Side-chain replacements in a nanobody designed against a ribbon-helix-helix protein

The starting design was a 115-residue nanobody, modelled against a mostly helical surface of a ribbon-helix-helix domain-containing protein from an Alphaproteobacteria bacterium. All structures and binding outcomes here were predicted, and no affinity was measured. Residues are numbered sequentially along each chain, without an antibody numbering scheme.

Target sequence, possibly one domain of the protein: MKSVVIKRSVVVSGHKASISLEDPFWMSLKEIAGCRHLTLSALLAAIDSERHEGNLSSAIRLFVLKFYREQLEIRERLDAAHGLISRSGLGLS

Starting binder sequence: EVQLVESGGGLVQAGESLRLSCAASGSLSIVFAEGWYRQPPGKQREGVAAILFDGAKLYAESVKGRFAISKANAKNTVYLQMNSLRPEDTAVYYCKVAKVYGDYWGQGTQVTVSS

Structure prediction before any mutation:
């Protein structure tokens, strides 16, 4: 499946802005906001306010990527010994 | 910039309890995760407990059922309740906050459990 970059009009800190995102990033952004009952506007404002990137679309992609990588890394670090034991006990490797 | 200050460490006897606190200040926008790590004497730092962004709590197998992580959002403080302490829990305990551009660590607090 090809991901198409879609231009979207959003409101960030009371201002209209245009962002260009592929659907997986857009859906991930909404999912992240939903985890904490944040509005999409509130999450975008937080990303925009601290971004180092020159444009908001790039900042959003990095945010989504770092978010899921961090969740995964925490699970791997805390489950390292358990995961090894589970693989051995269940025959998974 | 985020600053983390740990407290609550000390010397206790095996079987006793301690509660660690980690107070956060500074730029506290979206935080991806909060957690506790420890470094036992002569060993590498290891994960102890974490709260993920969706509120899920994870624990190292060696502390499950004895330790509990929690947070008070209004106080920007993360806690680690440590019950039924054992000598092998002796370590420097660090709190960590993960954000988009990097991780922030506290200074560490010593926990020593004698038999």
């Amino acid at each position: 499946m090809k991901s198409v970059v879609i231009k979207r009009s959003v409101v960030v800190s009371g201002h209209k802005a245009s962002i260009s995102l592929e659907d997986p990033f857009w859906m991930s952004l909404k999912e992240i906001a939903g985890c904490r009952h944040l509005t999409l506007s509130a999450l975008l404002a937080a990303i925009d306010s601290e971004r180092h990137e020159g444009n908001l679309s790039s900042a959003i992609r990095l945010f989504v990527l770092k978010f899921y990588r961090e969740q995964l890394e925490i699970r791997e670090r805390l489950d390292a010994a358990h995961g090894l034991i589970s693989r051995s006990g269940l025959g998974l490797s | 910039e985020v600053q983390l200050v740990e407290s609550g460490g000390g010397l206790v006897q095996a079987g006793e309890s301690l509660r660690l606190s980690c107070a956060a200040s500074g730029s506290l926008s979206i935080v991806f995760a909060e957690g506790w790590y420890r470094q036992p004497p002569g060993k590498q730092r290891e994960g102890v407990a974490a709260i993920l962004f969706d509120g899920a709590k994870l624990y190292a197998e060696s502390v499950k059922g004895r330790f509990a992580i929690s947070k008070a959002n209004a106080k920007n403080t993360v806690y680690l309740q440590m019950n039924s302490l054992r000598p092998e829990d002796t370590a420097v305990y660090y709190c960590k906050v993960a954000k988009v551009y990097g991780d922030y660590w506290g200074q560490g607090t010593q926990v020593t459990v004698s038999s």

The binder engaged the target with all three CDR loops. In CDR1, I30 and F32 lay on a largely nonpolar patch that included target L43, A46, F63 and F67. In CDR2, F53 sat among target I32, C35, R36 and F67, while L52 and L58 covered the helix bearing target I74, R75 and L78. In CDR3, K96 and K99 formed salt bridges with target E70 and E50, respectively, and Y101 reached the target loop from R51 to E53. Each step applied one or more replacements to the incumbent, the best design up to that point, and was judged against it.

Step 1 changed V to T at position 100, in CDR3, and computed binding went up. The valine had packed against target F63 and K66. The threonine, similar in shape but more polar, stayed on F63, and binder D103 gained a salt bridge with K66. Removing a methyl group from beside the lysine may have favored that pairing. This design became the incumbent.

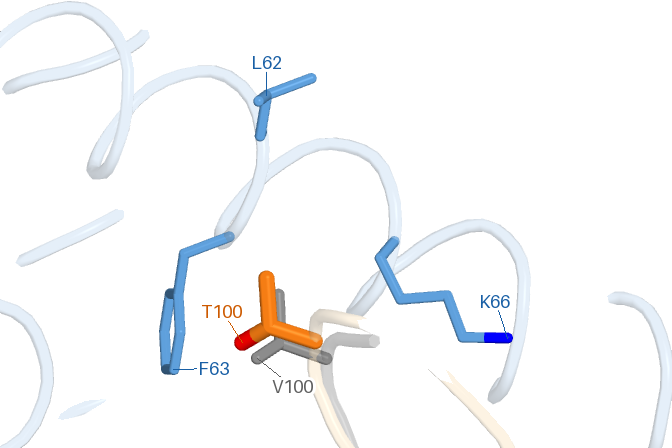
V to T at binder position 100 near target L62, F63 and K66, with the old side chain gray, the new one orange and target residues blue. Dashes in these pictures mark polar contacts in a single prediction; some don't hold up in repeat predictions, and the text doesn't count them.

Step 2 combined F to G at position 32, L to M at position 58 and A to N at position 98, and was predicted to impair binding severely. Glycine gave up the ring's packing against target F63, K66, F67 and E70. M58 kept target R75 and L78 but lost I74, while N98 added a hydrogen bond to target E70. Emptying the space at position 32 was a plausible cause, although the replacements were not separated. The incumbent was retained.

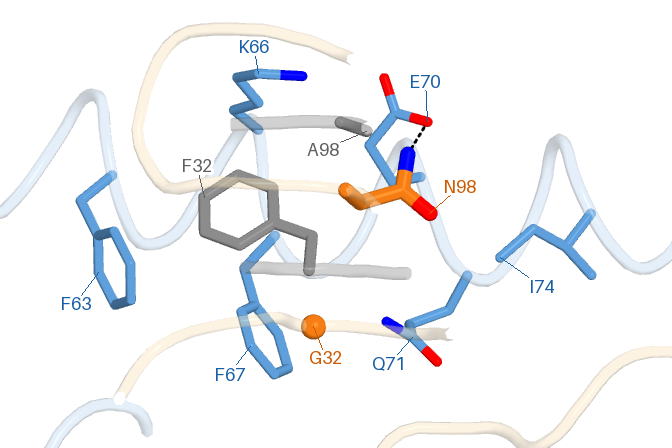
F to G at position 32 and A to N at position 98, with target F63, K66, F67, E70, Q71 and I74.

In step 3, F to L at position 32 was predicted to be tolerated, with little change either way. Leucine still packed against target F63, K66 and F67 and kept the backbone hydrogen bond to Q71, though it no longer reached E70. An aliphatic side chain could apparently cover this patch in place of a ring. With no gain, the replacement was not adopted at this step.

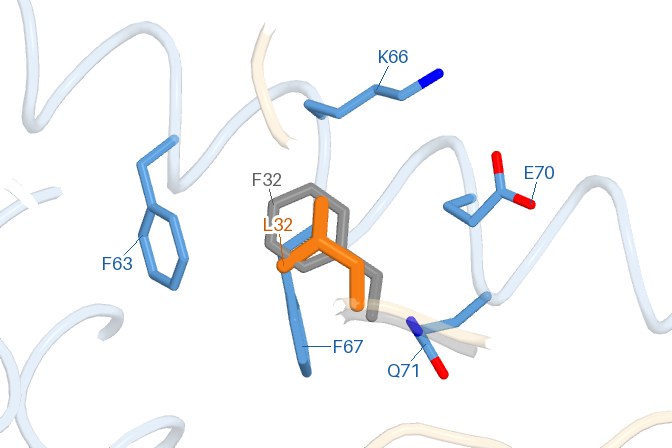
F to L at position 32, with target F63, K66, F67, E70 and Q71.

Step 4 introduced S to N at position 29, L to V at position 52 and F to W at position 53, and computed binding stayed about level. N29 lost the serine's hydrogen bond to target E50, and the shorter V52 only grazed target Q71 and I74. W53 kept the packing on target I32, R36 and F67, reached L43, and hydrogen-bonded to the backbone of I32. Gains and losses may have cancelled, and the incumbent stood.

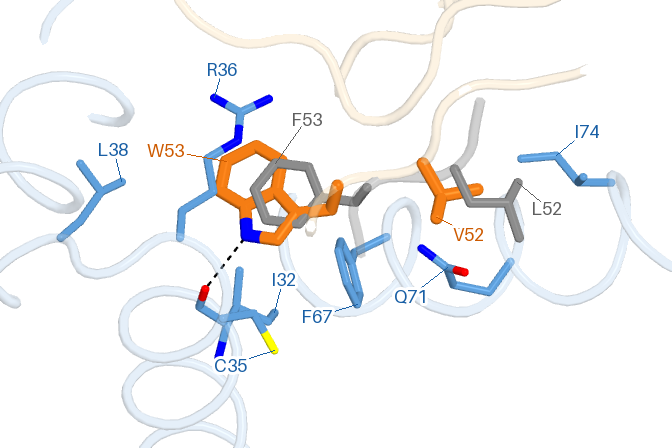
F to W at position 53 and L to V at position 52, with target I32, C35, R36, L38, F67, Q71 and I74.

Step 5, L to Y at position 52 in CDR2, was predicted to be highly damaging. Leucine had rested on target I74 and R75. Tyrosine lay against target F67, E70, Q71 and I74 and hydrogen-bonded to the backbone of F67, but binder F32 and F53 both lost their backbone hydrogen bonds to Q71. The larger ring probably crowded its neighbors, at a cost its own contacts did not repay. It was discarded.

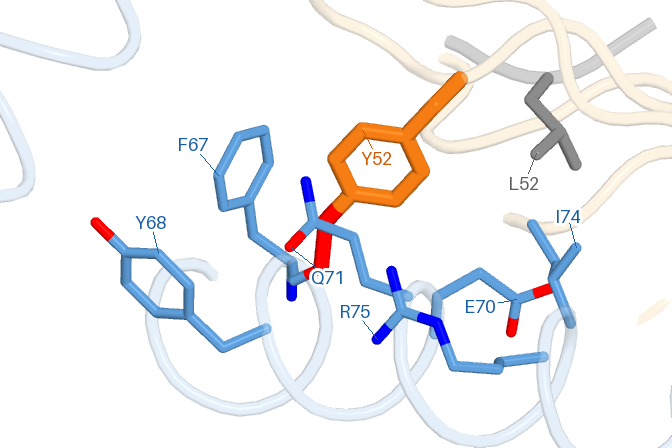
L to Y at position 52, with target F67, Y68, E70, Q71, I74 and R75.

Step 6 replaced Y with R at position 101, in CDR3, and computed binding went down sharply. Tyrosine had packed along target R51, H52 and E53, with hydrogen bonds to the H52 backbone and to E53. Arginine made only marginal contact with target E50, despite their opposite charges. A flexible, charged chain seemed a poor substitute for a flat ring on this loop, and Y101 was kept.

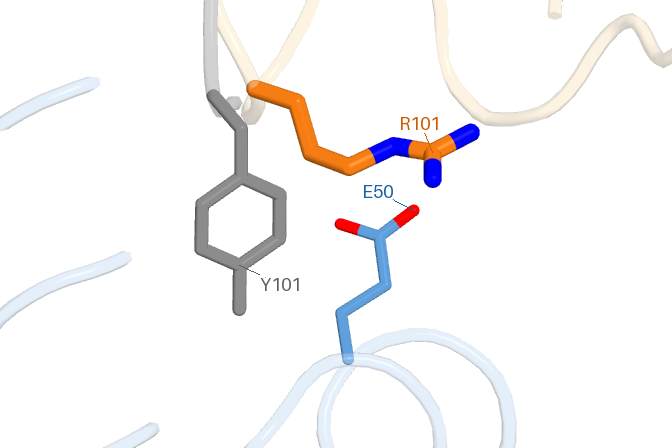
Y to R at position 101 with target E50, the old binder being superimposed on the new pose.

Step 7 made three replacements in CDR1: I to L at position 30, F to L at position 32 and A to S at position 33. Together they were predicted to improve binding. L30 added target I47 to the contacts with L43, A46 and F63, and L32 covered target F63, K66 and F67. S33 hydrogen-bonded to target E70, which the alanine had scarcely reached. Binder D54 meanwhile lost a salt bridge with target R75. Since L32 alone had been neutral, the gain may have involved position 30 or 33, but neither was isolated. All three replacements entered the incumbent.

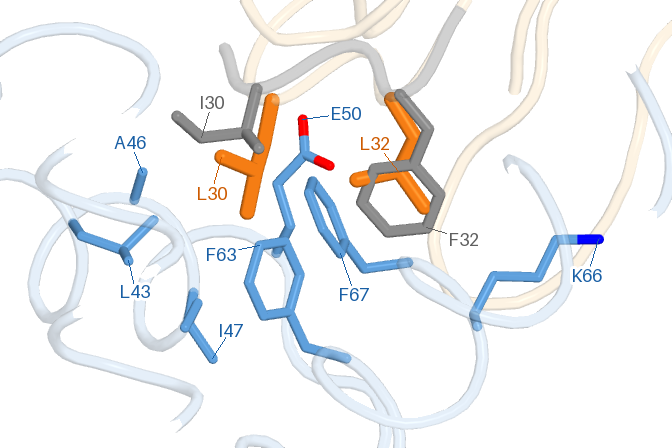
F to L at position 32 and I to L at position 30, with target L43, A46, I47, E50, F63, K66 and F67.

In step 8, S to P at position 29, V to I at position 31 and K to L at position 57 left computed binding essentially unchanged. Proline packed against target E50 where serine had donated a hydrogen bond. Residue 31 only brushed target R36 in either form, and residue 57 had no persistent target contact. These positions appeared peripheral, and the set was not carried forward.

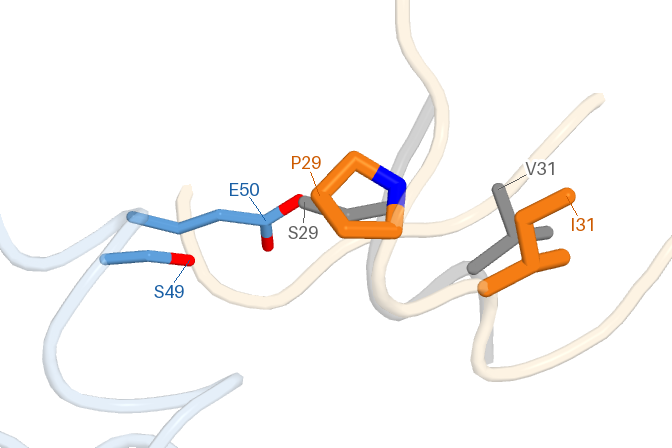
S to P at position 29 and V to I at position 31, with target S49 and E50.

Step 9 brought together L to V at position 30, L to Q at position 32 and D to N at position 103, a combination predicted to be strongly damaging. V30 retained target A46 but lost L43, I47 and F63. Q32 placed a polar amide against target F63 and F67. N103 relieved the like-charge proximity to target E70 and E73, but reduced the salt bridge with K66 to a hydrogen bond. Any of these changes could have contributed, and all were dropped.

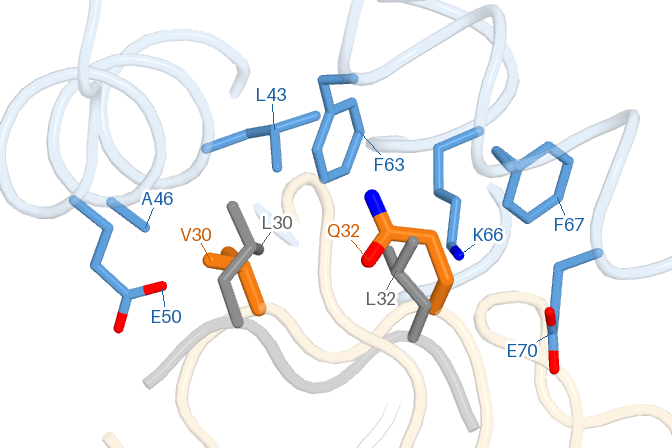
L to Q at position 32 and L to V at position 30, with target L43, A46, E50, F63, K66, F67 and E70.

Step 10 tested S to P at position 29 alone, and it was predicted to be tolerated. Packing again took the place of the hydrogen bond to target E50, and the backbone of binder L30 gained a hydrogen bond to that glutamate, possibly in compensation. The incumbent kept its serine.

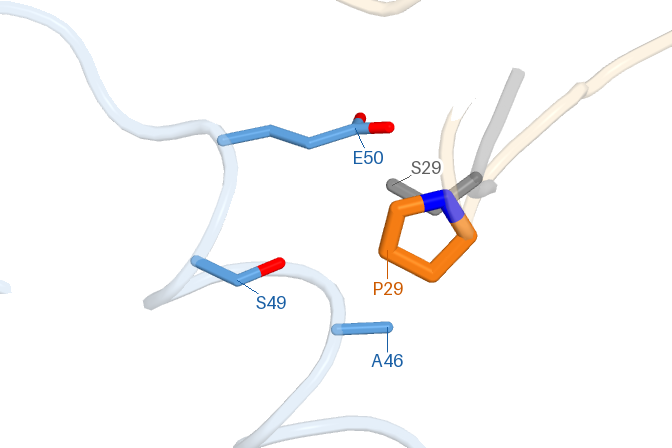
S to P at position 29, with target A46, S49 and E50.

Step 11, K to L at position 57 alone, made no appreciable difference to computed binding. Neither side chain at this CDR2 position held a lasting contact with the target, which probably explained why removing the charge mattered so little. K57 remained.

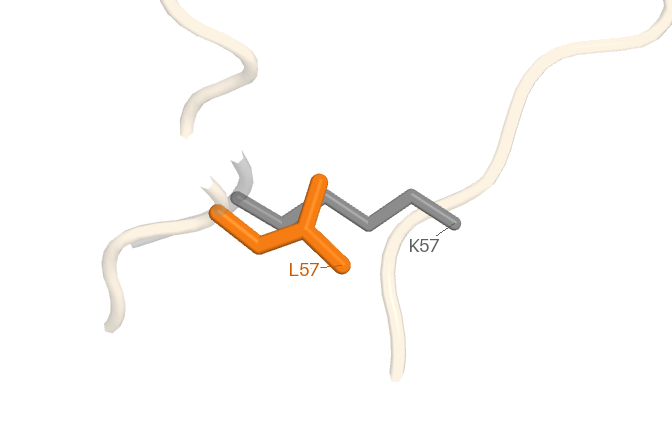
K to L at position 57, with no target residue near enough to be drawn.

With S to G at position 29 in step 12, computed binding again held steady. Glycine hardly met target E50, but the backbone of binder L30 hydrogen-bonded to it, as in step 10. The serine hydroxyl thus appeared dispensable, though removing it offered no reason to change the incumbent.

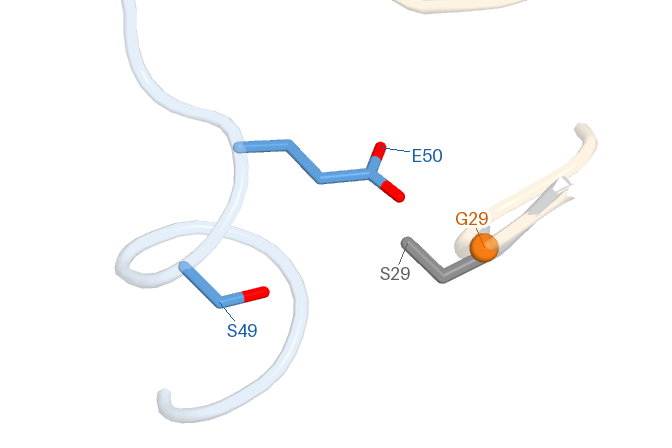
S to G at position 29, with target S49 and E50.

Step 13 changed Y to V at position 101 and was predicted to impair binding. The packing on target R51 and H52 and the hydrogen bond to the H52 backbone gave way to glancing contact with E50 and H52. Taken with the arginine result, this suggested that neither length nor hydrophobicity alone could stand in for the tyrosine's ring and hydroxyl. Valine was rejected.

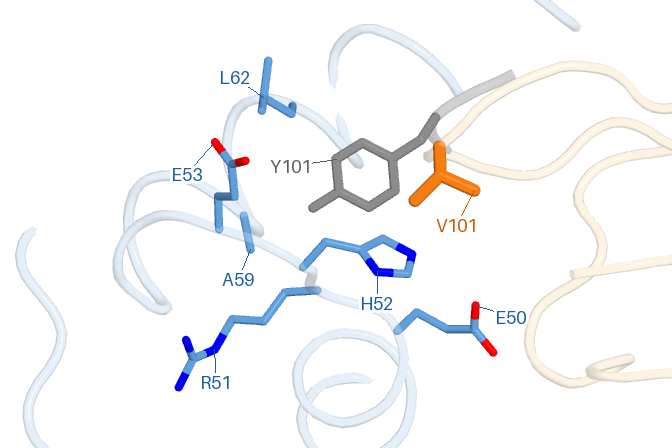
Y to V at position 101, with target E50, R51, H52, E53, A59 and L62.

Computed binding went down in step 14, which replaced F with Q at position 53. Glutamine still touched target R36 and F67 and hydrogen-bonded to R36, but it lost the ring's packing on target I32 and C35. Elsewhere, binder D103 lost its salt bridge with target K66. The site appeared to need nonpolar bulk more than a polar partner for the arginine, and F53 was retained.

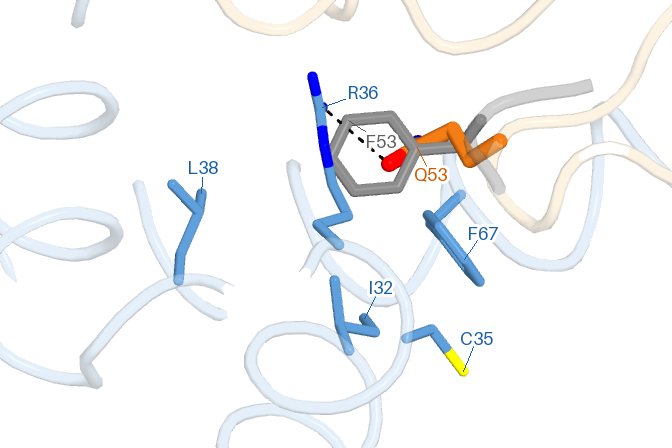
F to Q at position 53, with target I32, C35, R36, L38 and F67.

In step 15, T to A at position 100 was predicted to be tolerated, without a gain. Threonine had touched target L62 and F63 in this incumbent, whereas alanine kept only F63; binder L30 and L32 also lost their packing on F63. The result suggested that the advantage in step 1 owed more to removing valine's nonpolar bulk than to adding a hydroxyl. T100 stayed.

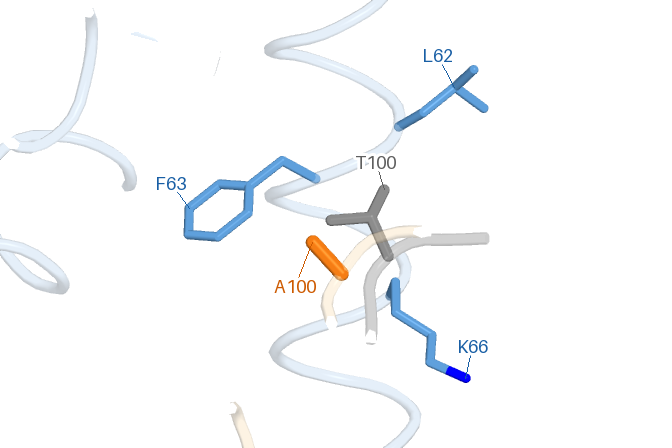
T to A at position 100, with target L62, F63 and K66.

Step 16, D to S at position 54 in CDR2, was predicted to be advantageous. Both side chains packed against target C35, so the contacts did not explain the gain. One possibility was that the aspartate, without a salt bridge since step 7, cost more to shield from water than a small neutral residue. The S54 design became the incumbent.

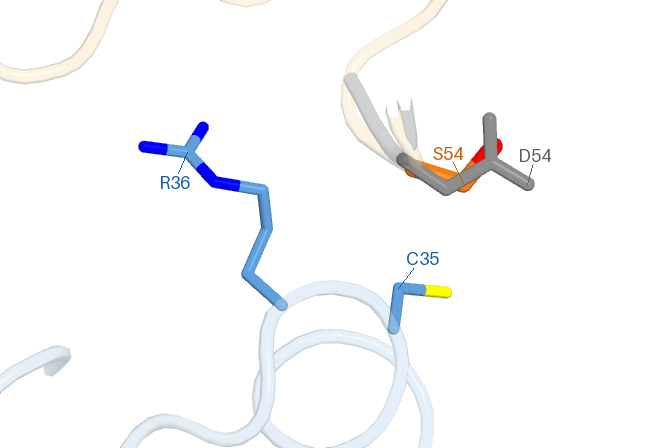
D to S at position 54, with target C35 and R36.

Step 17 repeated F to Q at position 53 on the new incumbent, and computed binding went down steeply. Glutamine kept target R36 and F67 but lost I32, and binder S54 came away from target C35. The loss of I32 packing in both backgrounds supported a need for a large hydrophobic group here. The replacement was again discarded.

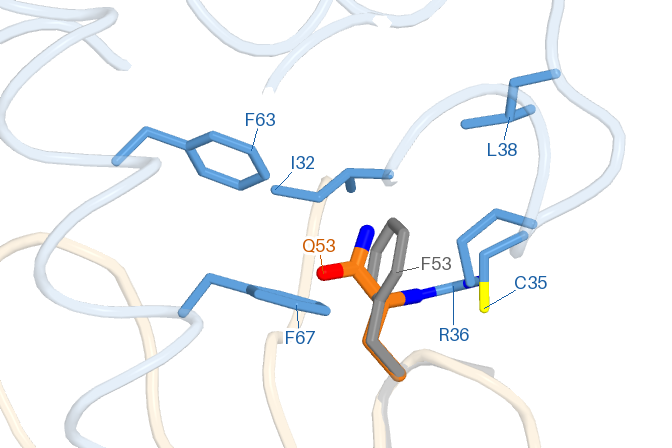
F to Q at position 53, with target I32, C35, R36, L38, F63 and F67.

Step 18 changed L to T at position 32, which was predicted to be damaging. Leucine had packed against target F63, K66 and F67, while threonine only skimmed F63, F67 and E70. It was probably too short and too polar to cover the aromatic patch, and the incumbent was unchanged.

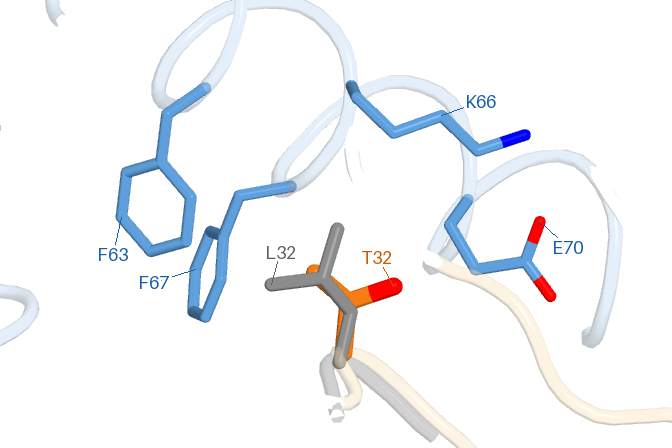
L to T at position 32, with target F63, K66, F67 and E70.

Step 19, L back to F at position 32, was predicted to impair binding. The ring kept target F63, K66 and F67 and regained E70, so lost packing was not the explanation, although binder K71 now lay near the like-charged target R36. The two residues had been interchangeable in step 3, which suggested that the preference depended on intervening changes, perhaps the neighboring L30 and S33. Leucine was kept.

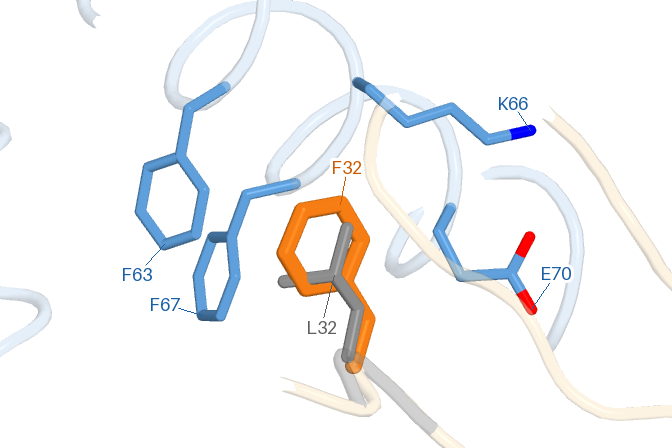
L to F at position 32, with target F63, K66, F67 and E70.

The best design overall was the one from step 16. It carried I to L at position 30, F to L at position 32, A to S at position 33, D to S at position 54 and V to T at position 100. Its computed binding was far above that of the starting design, and its interface was predicted with confidence.

Final binder sequence: EVQLVESGGGLVQAGESLRLSCAASGSLSLVLSEGWYRQPPGKQREGVAAILFSGAKLYAESVKGRFAISKANAKNTVYLQMNSLRPEDTAVYYCKVAKTYGDYWGQGTQVTVSS

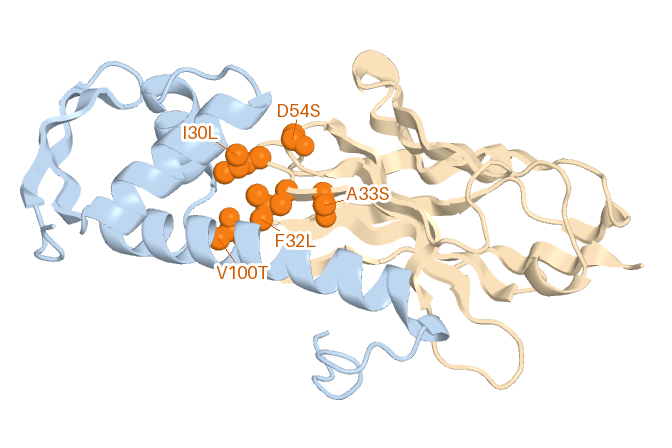
The whole final complex, with the target pale blue, the binder pale orange and the side chains that differ from the start as orange spheres.

Against this target, the predictions favored an interface carried by binder positions 30, 32, 53 and 101. Leucines at 30 and 32 suited the nonpolar surface formed by target A46, I47, F63 and F67, although L30 was only assessed alongside other replacements. Position 53 called for an aromatic ring against target I32, R36 and F67, and position 101 for tyrosine along the target loop at R51 and H52. Around this core, the predictions favored small neutral residues at binder positions 54 and 100 and a moderately sized aliphatic residue at 52. The best design also paired binder S33 and K96 with target E70, binder K99 with target E50, and binder D103 with target K66, though none of these pairings was tested alone. Binder positions 29 and 57 accepted the alternatives tried. The predictions argued against a short or polar side chain at 32, or phenylalanine there in the final background, and against tyrosine at 52, glutamine at 53, and arginine or valine at 101.